# Nanobody replacements against a Parcubacteria DUF4258 protein

The target is a DUF4258 domain-containing protein from the Parcubacteria group.

Target sequence: MAEDLPIIFSRHALLKLEHRNLTKEMVVAVITKPSYLILAGDKFHAYRRLGKLYLKVIFVRTTNVIIVLTQHFVKKVP

Starting nanobody, numbered sequentially along the chain: QVQLVESGGGLVQAGDSLRLSCAASGRTSGLVLMAWFRQAPGKEREFVAAILMTGTSTYYADSVRGRFTISKDNAKNTVNLRMNSLKSEDTAIYYCAAATVLRYPFKQDASEFKYWGQGTQVTVSS

In silico complex, binder last:
């Protein structure tokens, strides 16, 4: 049966959540329901529209886990 | 680079259930979406269902919503389609497809998919 991988946050991503007043739930929404998603190099870049901006999340996927590396707002998707 | 192999097709009666599987091999790390399309004789290939490879989002054609369920097994790079309450109009060759980019709005168009399997026949008799 297909199963969702657990999502964990790097220390850098956690610090940026606090500094940017973002929640883990907002980041999970970008990963699970992206407006735009691509693998760029060895990292996934996911974007989800939030009002006038997009929340961008950079993450890696291993066999067992998704690791969030960073997140921030951008004006456009690529 | 990416090979997709479908299995599980066959002949069944209307009302029966059937499970299709698609195994992806090769350089699968960049796949973001996997999908099922089908093509009945004399018709164009049509979208059936898709699943996000990095999450849980699923997409269904209206004609199959509520009857078909797409699922995945990330450890095995496998996507499955459970087809319940089959009808004669579900008779078709079913193709597995995979995409490396997801763009909203998702148009459910074959042109969005880079890799394709050879297909597996599903025949539903009355």
């Amino acid at each position: 049966m297909a199963e969702d991988l657990p999502i964990i946050f790097s220390r850098h991503a956690l610090l940026k959540l606090e500094h940017r007043n973002l929640t883990k739930e907002m980041v999970v929404a970008v990963i699970t329901k992206p407006s735009y998603l691509i693998l760029a190099g060895d990292k996934f870049h996911a974007y989800r529209r939030l009002g006038k901006l997009y929340l961008k999340v950079i993450f890696v996927r291993t066999t067992n886990v998704i690791i969030v590396l960073t997140q921030h707002f951008v004006k456009k998707v690529p | 680079q990416v090979q997709l192999v479908e299995s599980g097709g066959g002949l069944v009666q209307a009302g029966d259930s059937l499970r299709l599987s698609c195994a992806a091999s090769g350089r699968t790390s960049g796949l973001v979406l996997m999908a099922w399309f089908r093509q009945a004789p004399g018709k164009e290939r049509e979208f059936v269902a898709a699943i996000l490879m990095t999450g849980t989002s699923t997409y269904y054609a209206d004609s199959v919503r509520g009857r078909f369920t797409i699922s995945k097994d990330n450890a095995k790079n496998t996507v499955n389609l459970r087809m319940n309450s089959l009808k004669s109009e579900d008779t078709a060759i079913y193709y597995c497809a995979a995409a490396t980019v997801l763009r909203y709005p998702f148009k459910q168009d074959a042109s969005e998919f880079k890799y394709w399997g050879q297909g597996t026949q599903v025949t539903v008799s009355s």

All structures and binding effects here are computed, and only experiments could confirm them.

## G30Y and L52R

Together, G30Y in CDR1 and L52R in CDR2 give a large predicted loss against the starting nanobody. Gly30 only grazes the target's Leu39, while Leu52 rests against its Thr32 and Pro34. The variant has no reliably modelled binding position. Added bulk or the new charge could be responsible, but the two replacements cannot be separated.

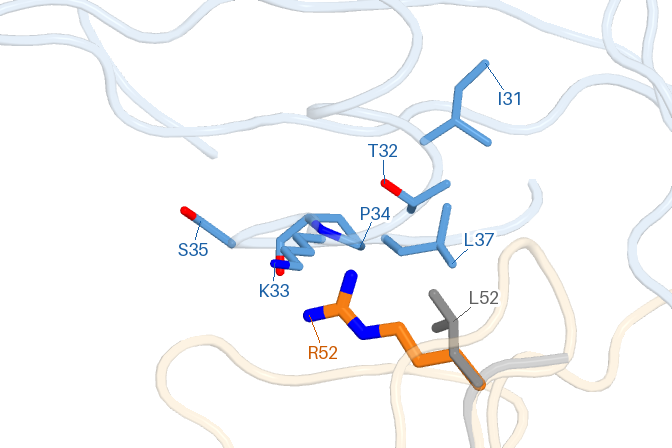
L52R, with the variant laid onto the earlier pose, shows the old side chain in gray, the new in orange and target residues, including Thr32 and Pro34, in blue. Throughout, dashed lines are the polar contacts of just the one model drawn; the text goes by what most predictions agree on, which may be fewer bonds.

## M53W

M53W, in CDR2, underperforms the starting design in silico. Met53 hydrogen-bonds to the target's Arg61 through its backbone, which tryptophan could in principle also do. The model cannot place this variant with confidence, so interference from the rigid indole is only a guess.

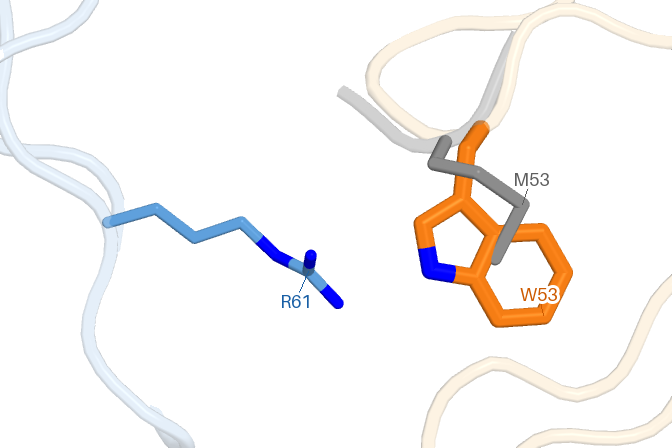
M53W is shown beside the target's Arg61.

## T54W

With T54W, the nanobody comes out far behind in the prediction. Thr54, in CDR2, nestles against a hydrophobic patch formed by the target's Leu37, Phe44 and Phe59. Tryptophan suits that chemistry but is probably too large, and no dependable pose emerges. The starting design stays.

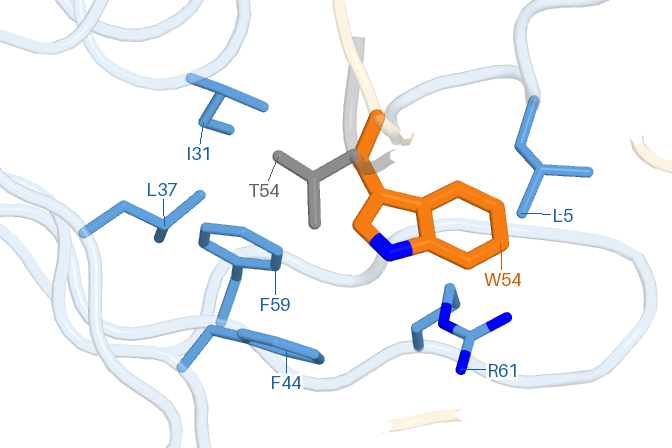
T54W is shown with target residues including Leu37, Phe44 and Phe59.

## F106D

F106D brings a predicted gain and becomes the best design so far. Neither phenylalanine nor aspartate at this CDR3 position makes lasting contact with the target. Nearby, the binder's Pro105 now touches the target's Ser35, while the binder's Tyr104 loses its packing and backbone hydrogen bond there. The loop may settle differently, but these contacts do not explain the gain.

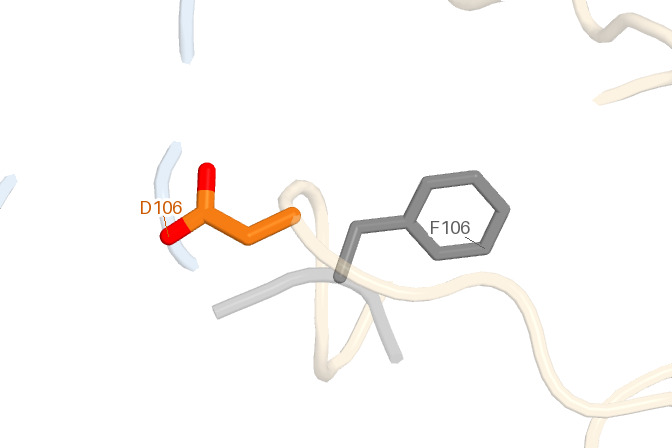
F106D is shown with the old binder laid onto the new pose and no target residue close enough to draw.

## G30S

Adding G30S to the F106D design produces a predicted loss. Serine, like glycine, merely brushes the target's Leu39. Elsewhere, the binder's framework lets go of the target's Glu3: Lys72 loses its packing and Asn74 its hydrogen bond to that residue's backbone. Glycine may permit a CDR1 shape that helps seat the framework.

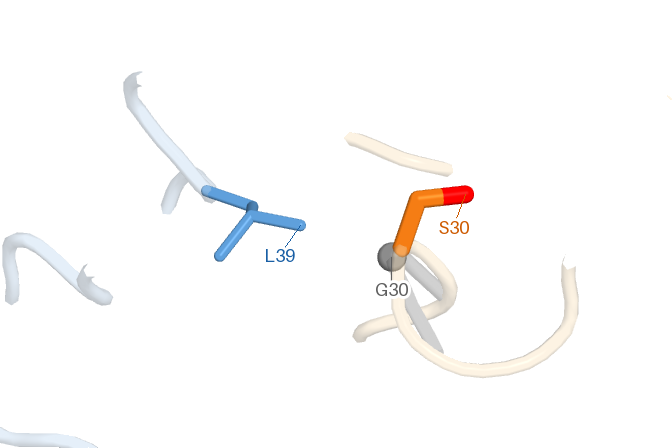
G30S is shown near the target's Leu39.

## G55S

G55S outperforms the best design so far by a wide margin in silico and is carried forward. Gly55, in CDR2, hardly reaches the target's Asp4. Serine instead lies against the target's helical Thr32 and hydrogen-bonds to its backbone, plausibly anchoring the loop with little added bulk.

The binder's Thr56 also gains a backbone hydrogen bond to the target's Asp4. The binder's Lys72 shifts from the target's Glu3 to Ala2, and its Leu52 leaves the target's Thr32.

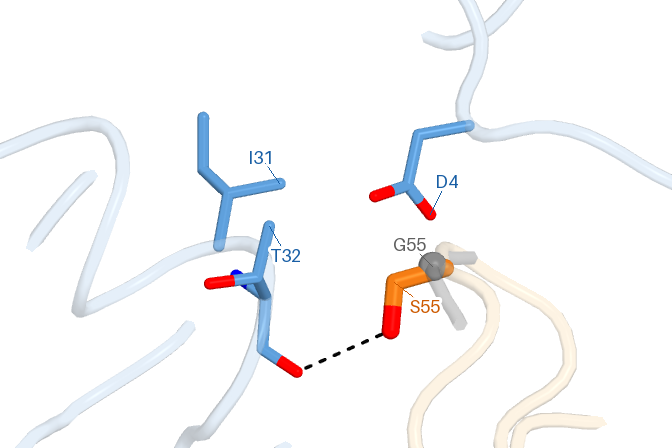
G55S is shown with the target's Asp4, Ile31 and Thr32.

## M53W with Ser55 present

On the design carrying F106D and G55S, M53W gives a large predicted loss. The backbone hydrogen bond from Met53 to the target's Arg61 disappears, and tryptophan makes only glancing contact. As the side chain does not form that bond, the indole probably acts by displacing the backbone.

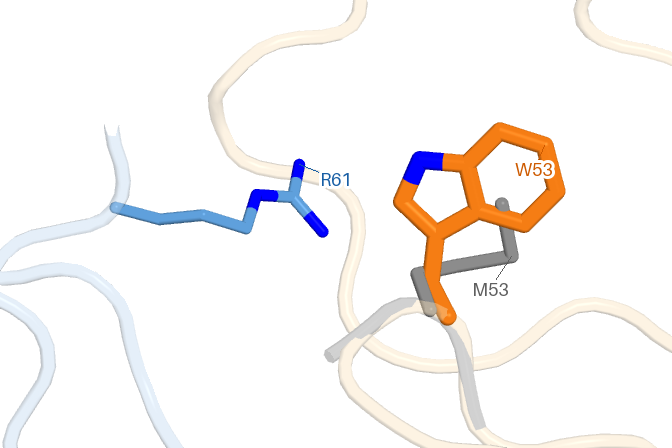
M53W is drawn next to the target's Arg61.

## R103Y

R103Y falls far behind the best design so far in the prediction. Arginine and tyrosine at this CDR3 position both lean on the target's Tyr36, and the binder's Pro105 even adds contact with the target's Pro34. The contacts leave the loss unexplained, though arginine's charge or flexibility may matter.

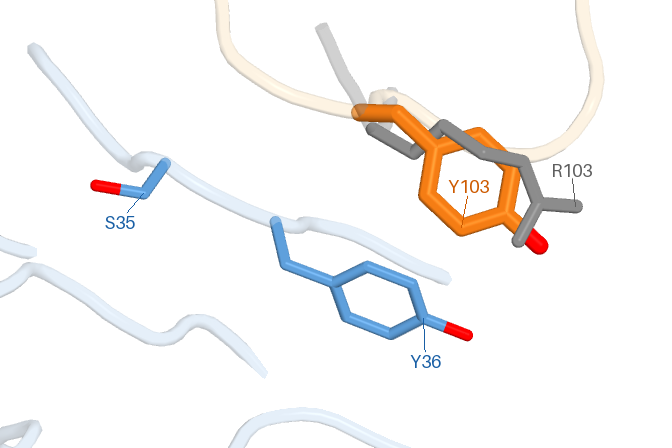
R103Y is shown with the target's Ser35 and Tyr36.

## T54A

The prediction for T54A is a large loss. Alanine still reaches the target's Phe59 but gives up Leu37 and Phe44. The binder also loses the hydrogen bonds from Ser55 and Thr56 to the target's Thr32 and Asp4, and Lys72's contact with the target's Ala2. Underfilling the hydrophobic patch seems to loosen the surrounding interface.

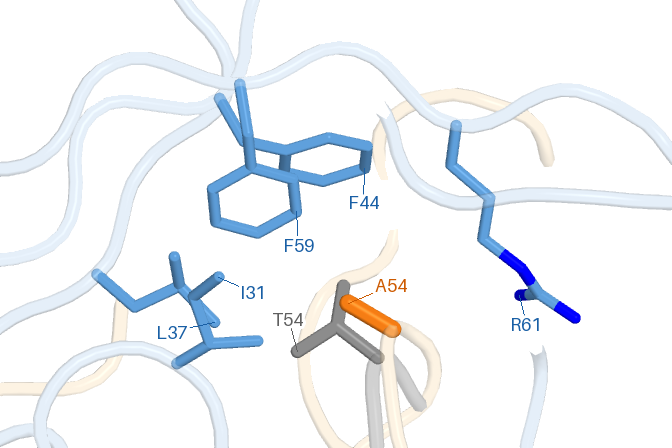
T54A is shown with target residues including Leu37, Phe44 and Phe59.

## V101F

V101F strongly underperforms in silico. Val101, in CDR3, contacts the target's Tyr36 and Ile38, whose side chains should lie on the same face of their strand. Phenylalanine keeps only Ile38, and the binder's Leu102 stops packing against the target's Leu37. The ring may be too bulky to let the loop lie close.

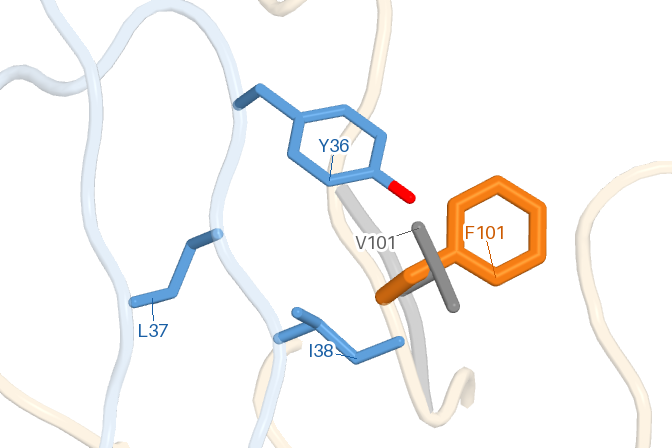
V101F is shown beside the target's Tyr36, Leu37 and Ile38.

## S55E

Replacing the binder's serine in S55E leads to a large predicted loss. Glutamate still touches the target's Thr32 but loses the hydrogen bond to its backbone, and brings a negative charge close to the target's Asp4. The binder's Thr56 and Lys72 lose their respective links to the target's Asp4 and Ala2. Repulsion and extra length are both plausible causes, and Ser55 stays.

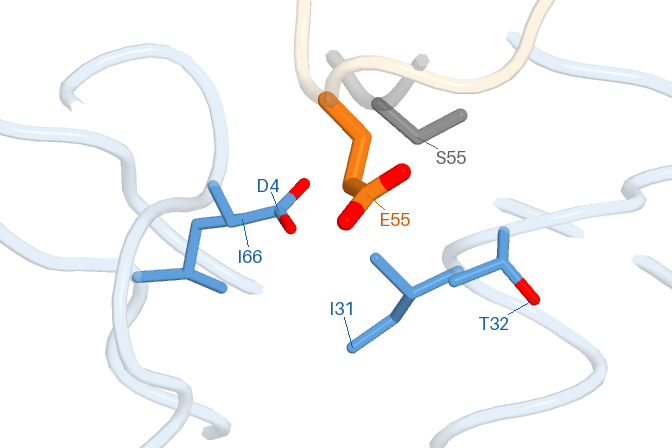
S55E is shown with target residues including Asp4 and Thr32.

## V101M

V101M comes out behind in the prediction. Methionine retains valine's contacts with the target's Tyr36 and Ile38, so no missing contact accounts for the result. A compact, beta-branched side chain may hold this stretch of CDR3 in shape better than a long, flexible one.

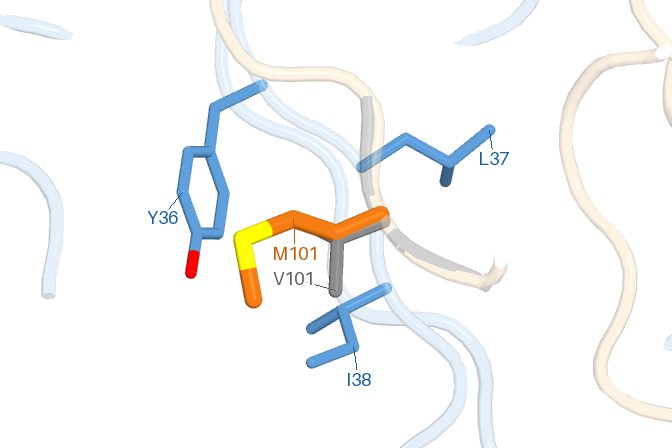
V101M is drawn against the target's Tyr36, Leu37 and Ile38.

## T54Y

In silico, T54Y underperforms by a large margin. Tyrosine keeps the target's Leu37 and Phe59, reaches Ile31 and hydrogen-bonds to its backbone. However, it loses the target's Phe44, and the binder's Ser55 no longer hydrogen-bonds to the target's Thr32. As with tryptophan, the ring seems too big for the site.

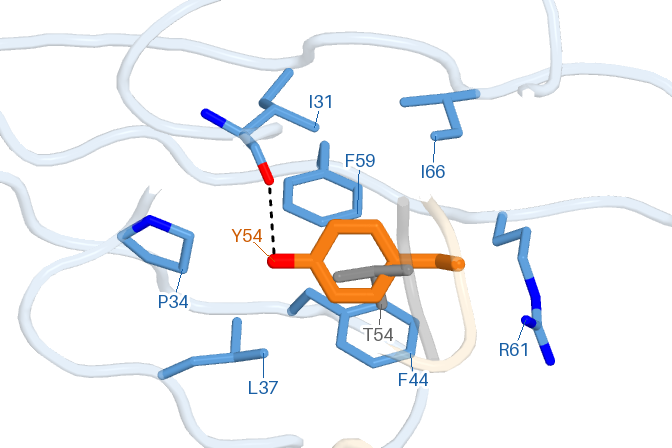
T54Y is shown with target residues including Ile31, Leu37, Phe44 and Phe59.

## V101A

A large predicted loss follows V101A. Where valine sits against the target's Tyr36 and Ile38, alanine only skims Leu37 and Ile38. Taken with phenylalanine and methionine, this suggests a site that needs hydrophobic bulk of about valine's size and shape.

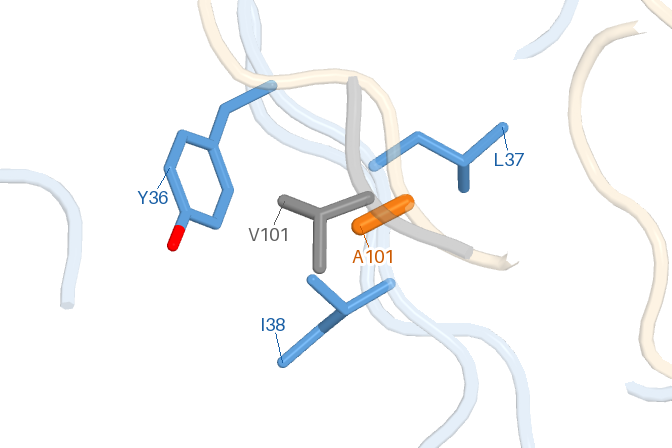
V101A is shown near the target's Tyr36, Leu37 and Ile38.

## S57Y and K107N

The pair S57Y and K107N comes out ahead in the prediction and joins F106D and G55S in the best design so far. In CDR2, Ser57 hydrogen-bonds to the backbone of the target's Thr32. Tyrosine trades this for packing and a hydrogen bond with the target's Lys33, whose long side chain and charged tip suit a hydroxyl-bearing ring.

Position 107, in CDR3, has no stable target contact before or after. Still, the binder's Leu102 gains contact with the target's Ser35 and Tyr36, and its Tyr104 recovers the backbone hydrogen bond to Ser35 as its Pro105 withdraws. Neither replacement can be credited alone.

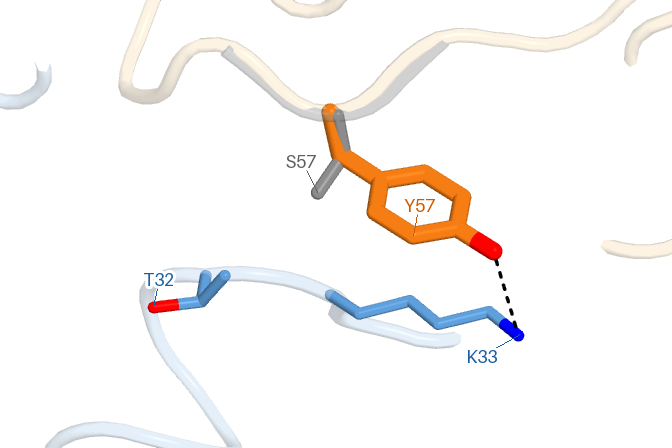
S57Y is shown with the target's Thr32 and Lys33.

## L102G

Against this updated design, L102G gives a large predicted loss. The backbone hydrogen bond between this CDR3 residue and the target's Leu37 survives, but leucine's packing along Ser35, Tyr36 and Leu37 is gone. The binder's Leu52 picks up the target's Leu37, while its Tyr57 loses the hydrogen bond to the target's Lys33. Backbone pairing alone appears insufficient, and glycine may also loosen the loop.

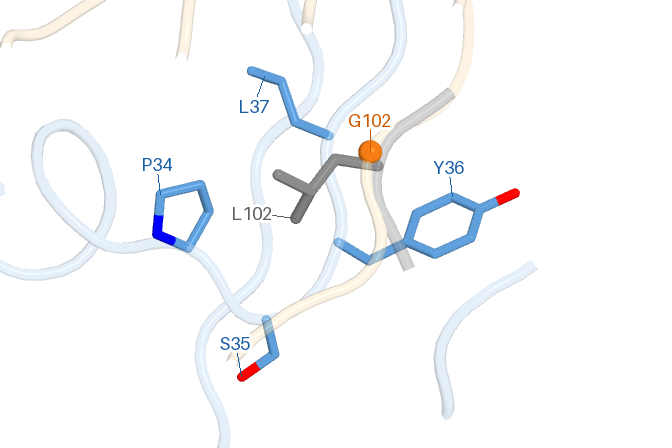
L102G is shown along the target's Pro34, Ser35, Tyr36 and Leu37.

## T54I

T54I is about level with the best design so far in the prediction, and threonine is kept. Isoleucine preserves the contacts with the target's Leu37, Phe44 and Phe59 and adds Arg61, although the binder's Val32 loses the target's Phe44. Both side chains are beta-branched and modest in size, suggesting that shape matters more here than the hydroxyl.

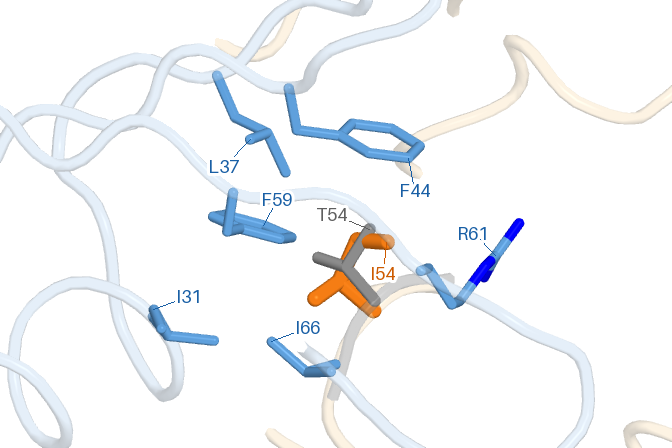
T54I is shown with target residues including Leu37, Phe44, Phe59 and Arg61.

## L102F

L102F underperforms the best design so far in silico. Phenylalanine keeps the packing and backbone hydrogen bond with the target's Leu37 but exchanges Ser35 and Tyr36 for Pro34. The binder's Val32 gains the target's Ile38, while its Tyr57 again loses the hydrogen bond to the target's Lys33. Leucine seems to follow the strand better than a flat ring does.

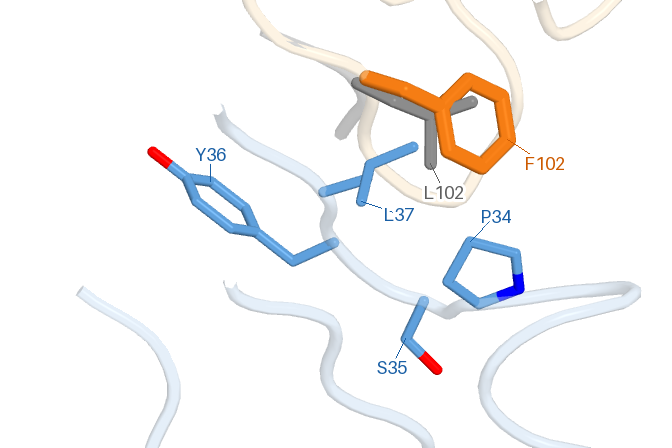
L102F is drawn beside the target's Pro34, Ser35, Tyr36 and Leu37.

## The final design and what the target favors

The best design overall carries G55S, S57Y, F106D and K107N. It comes out far ahead of the starting nanobody in the prediction, with a confidently modelled interface.

Final sequence: QVQLVESGGGLVQAGDSLRLSCAASGRTSGLVLMAWFRQAPGKEREFVAAILMTSTYTYYADSVRGRFTISKDNAKNTVNLRMNSLKSEDTAIYYCAAATVLRYPDNQDASEFKYWGQGTQVTVSS

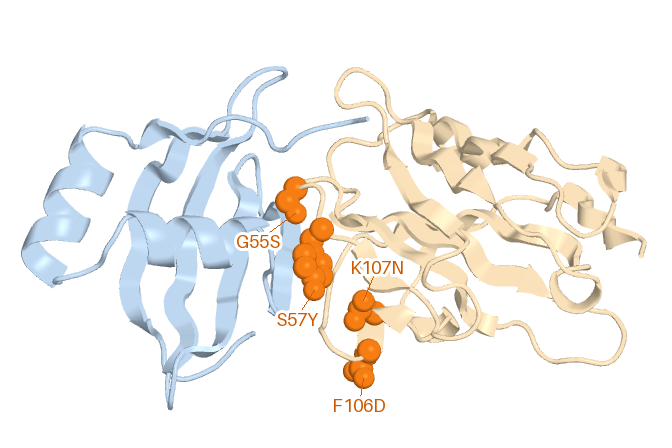
The whole final complex has the target in pale blue, the binder in pale orange and the side chains that differ from the start as orange spheres.

The predictions favor a CDR3 that runs along the target's strand from Ser35 to Ile38, with backbone hydrogen bonds from the binder's Leu102 and Tyr104. In that loop they prefer compact valine at 101, leucine at 102 and arginine over tyrosine at 103. Aspartate is preferred to phenylalanine at 106, apparently indirectly.

In CDR2, they favor threonine or isoleucine at 54, sharing the target's hydrophobic patch with CDR1's Val32, and a small hydrogen-bonding serine at 55 against the target's Thr32. The binder's Met53 holds the target's Arg61 through its backbone, while Thr56, Lys72 and Asn74 engage the target's N-terminal loop. Tyrosine at 57 suits the target's Lys33, though its support comes only together with Asn107.

The predictions argue against large rings at binder positions 53, 54, 101 and 102, stripping back the side chains at 54, 101 or 102, replacing Gly30 with serine, and putting glutamate at 55 beside the target's Asp4.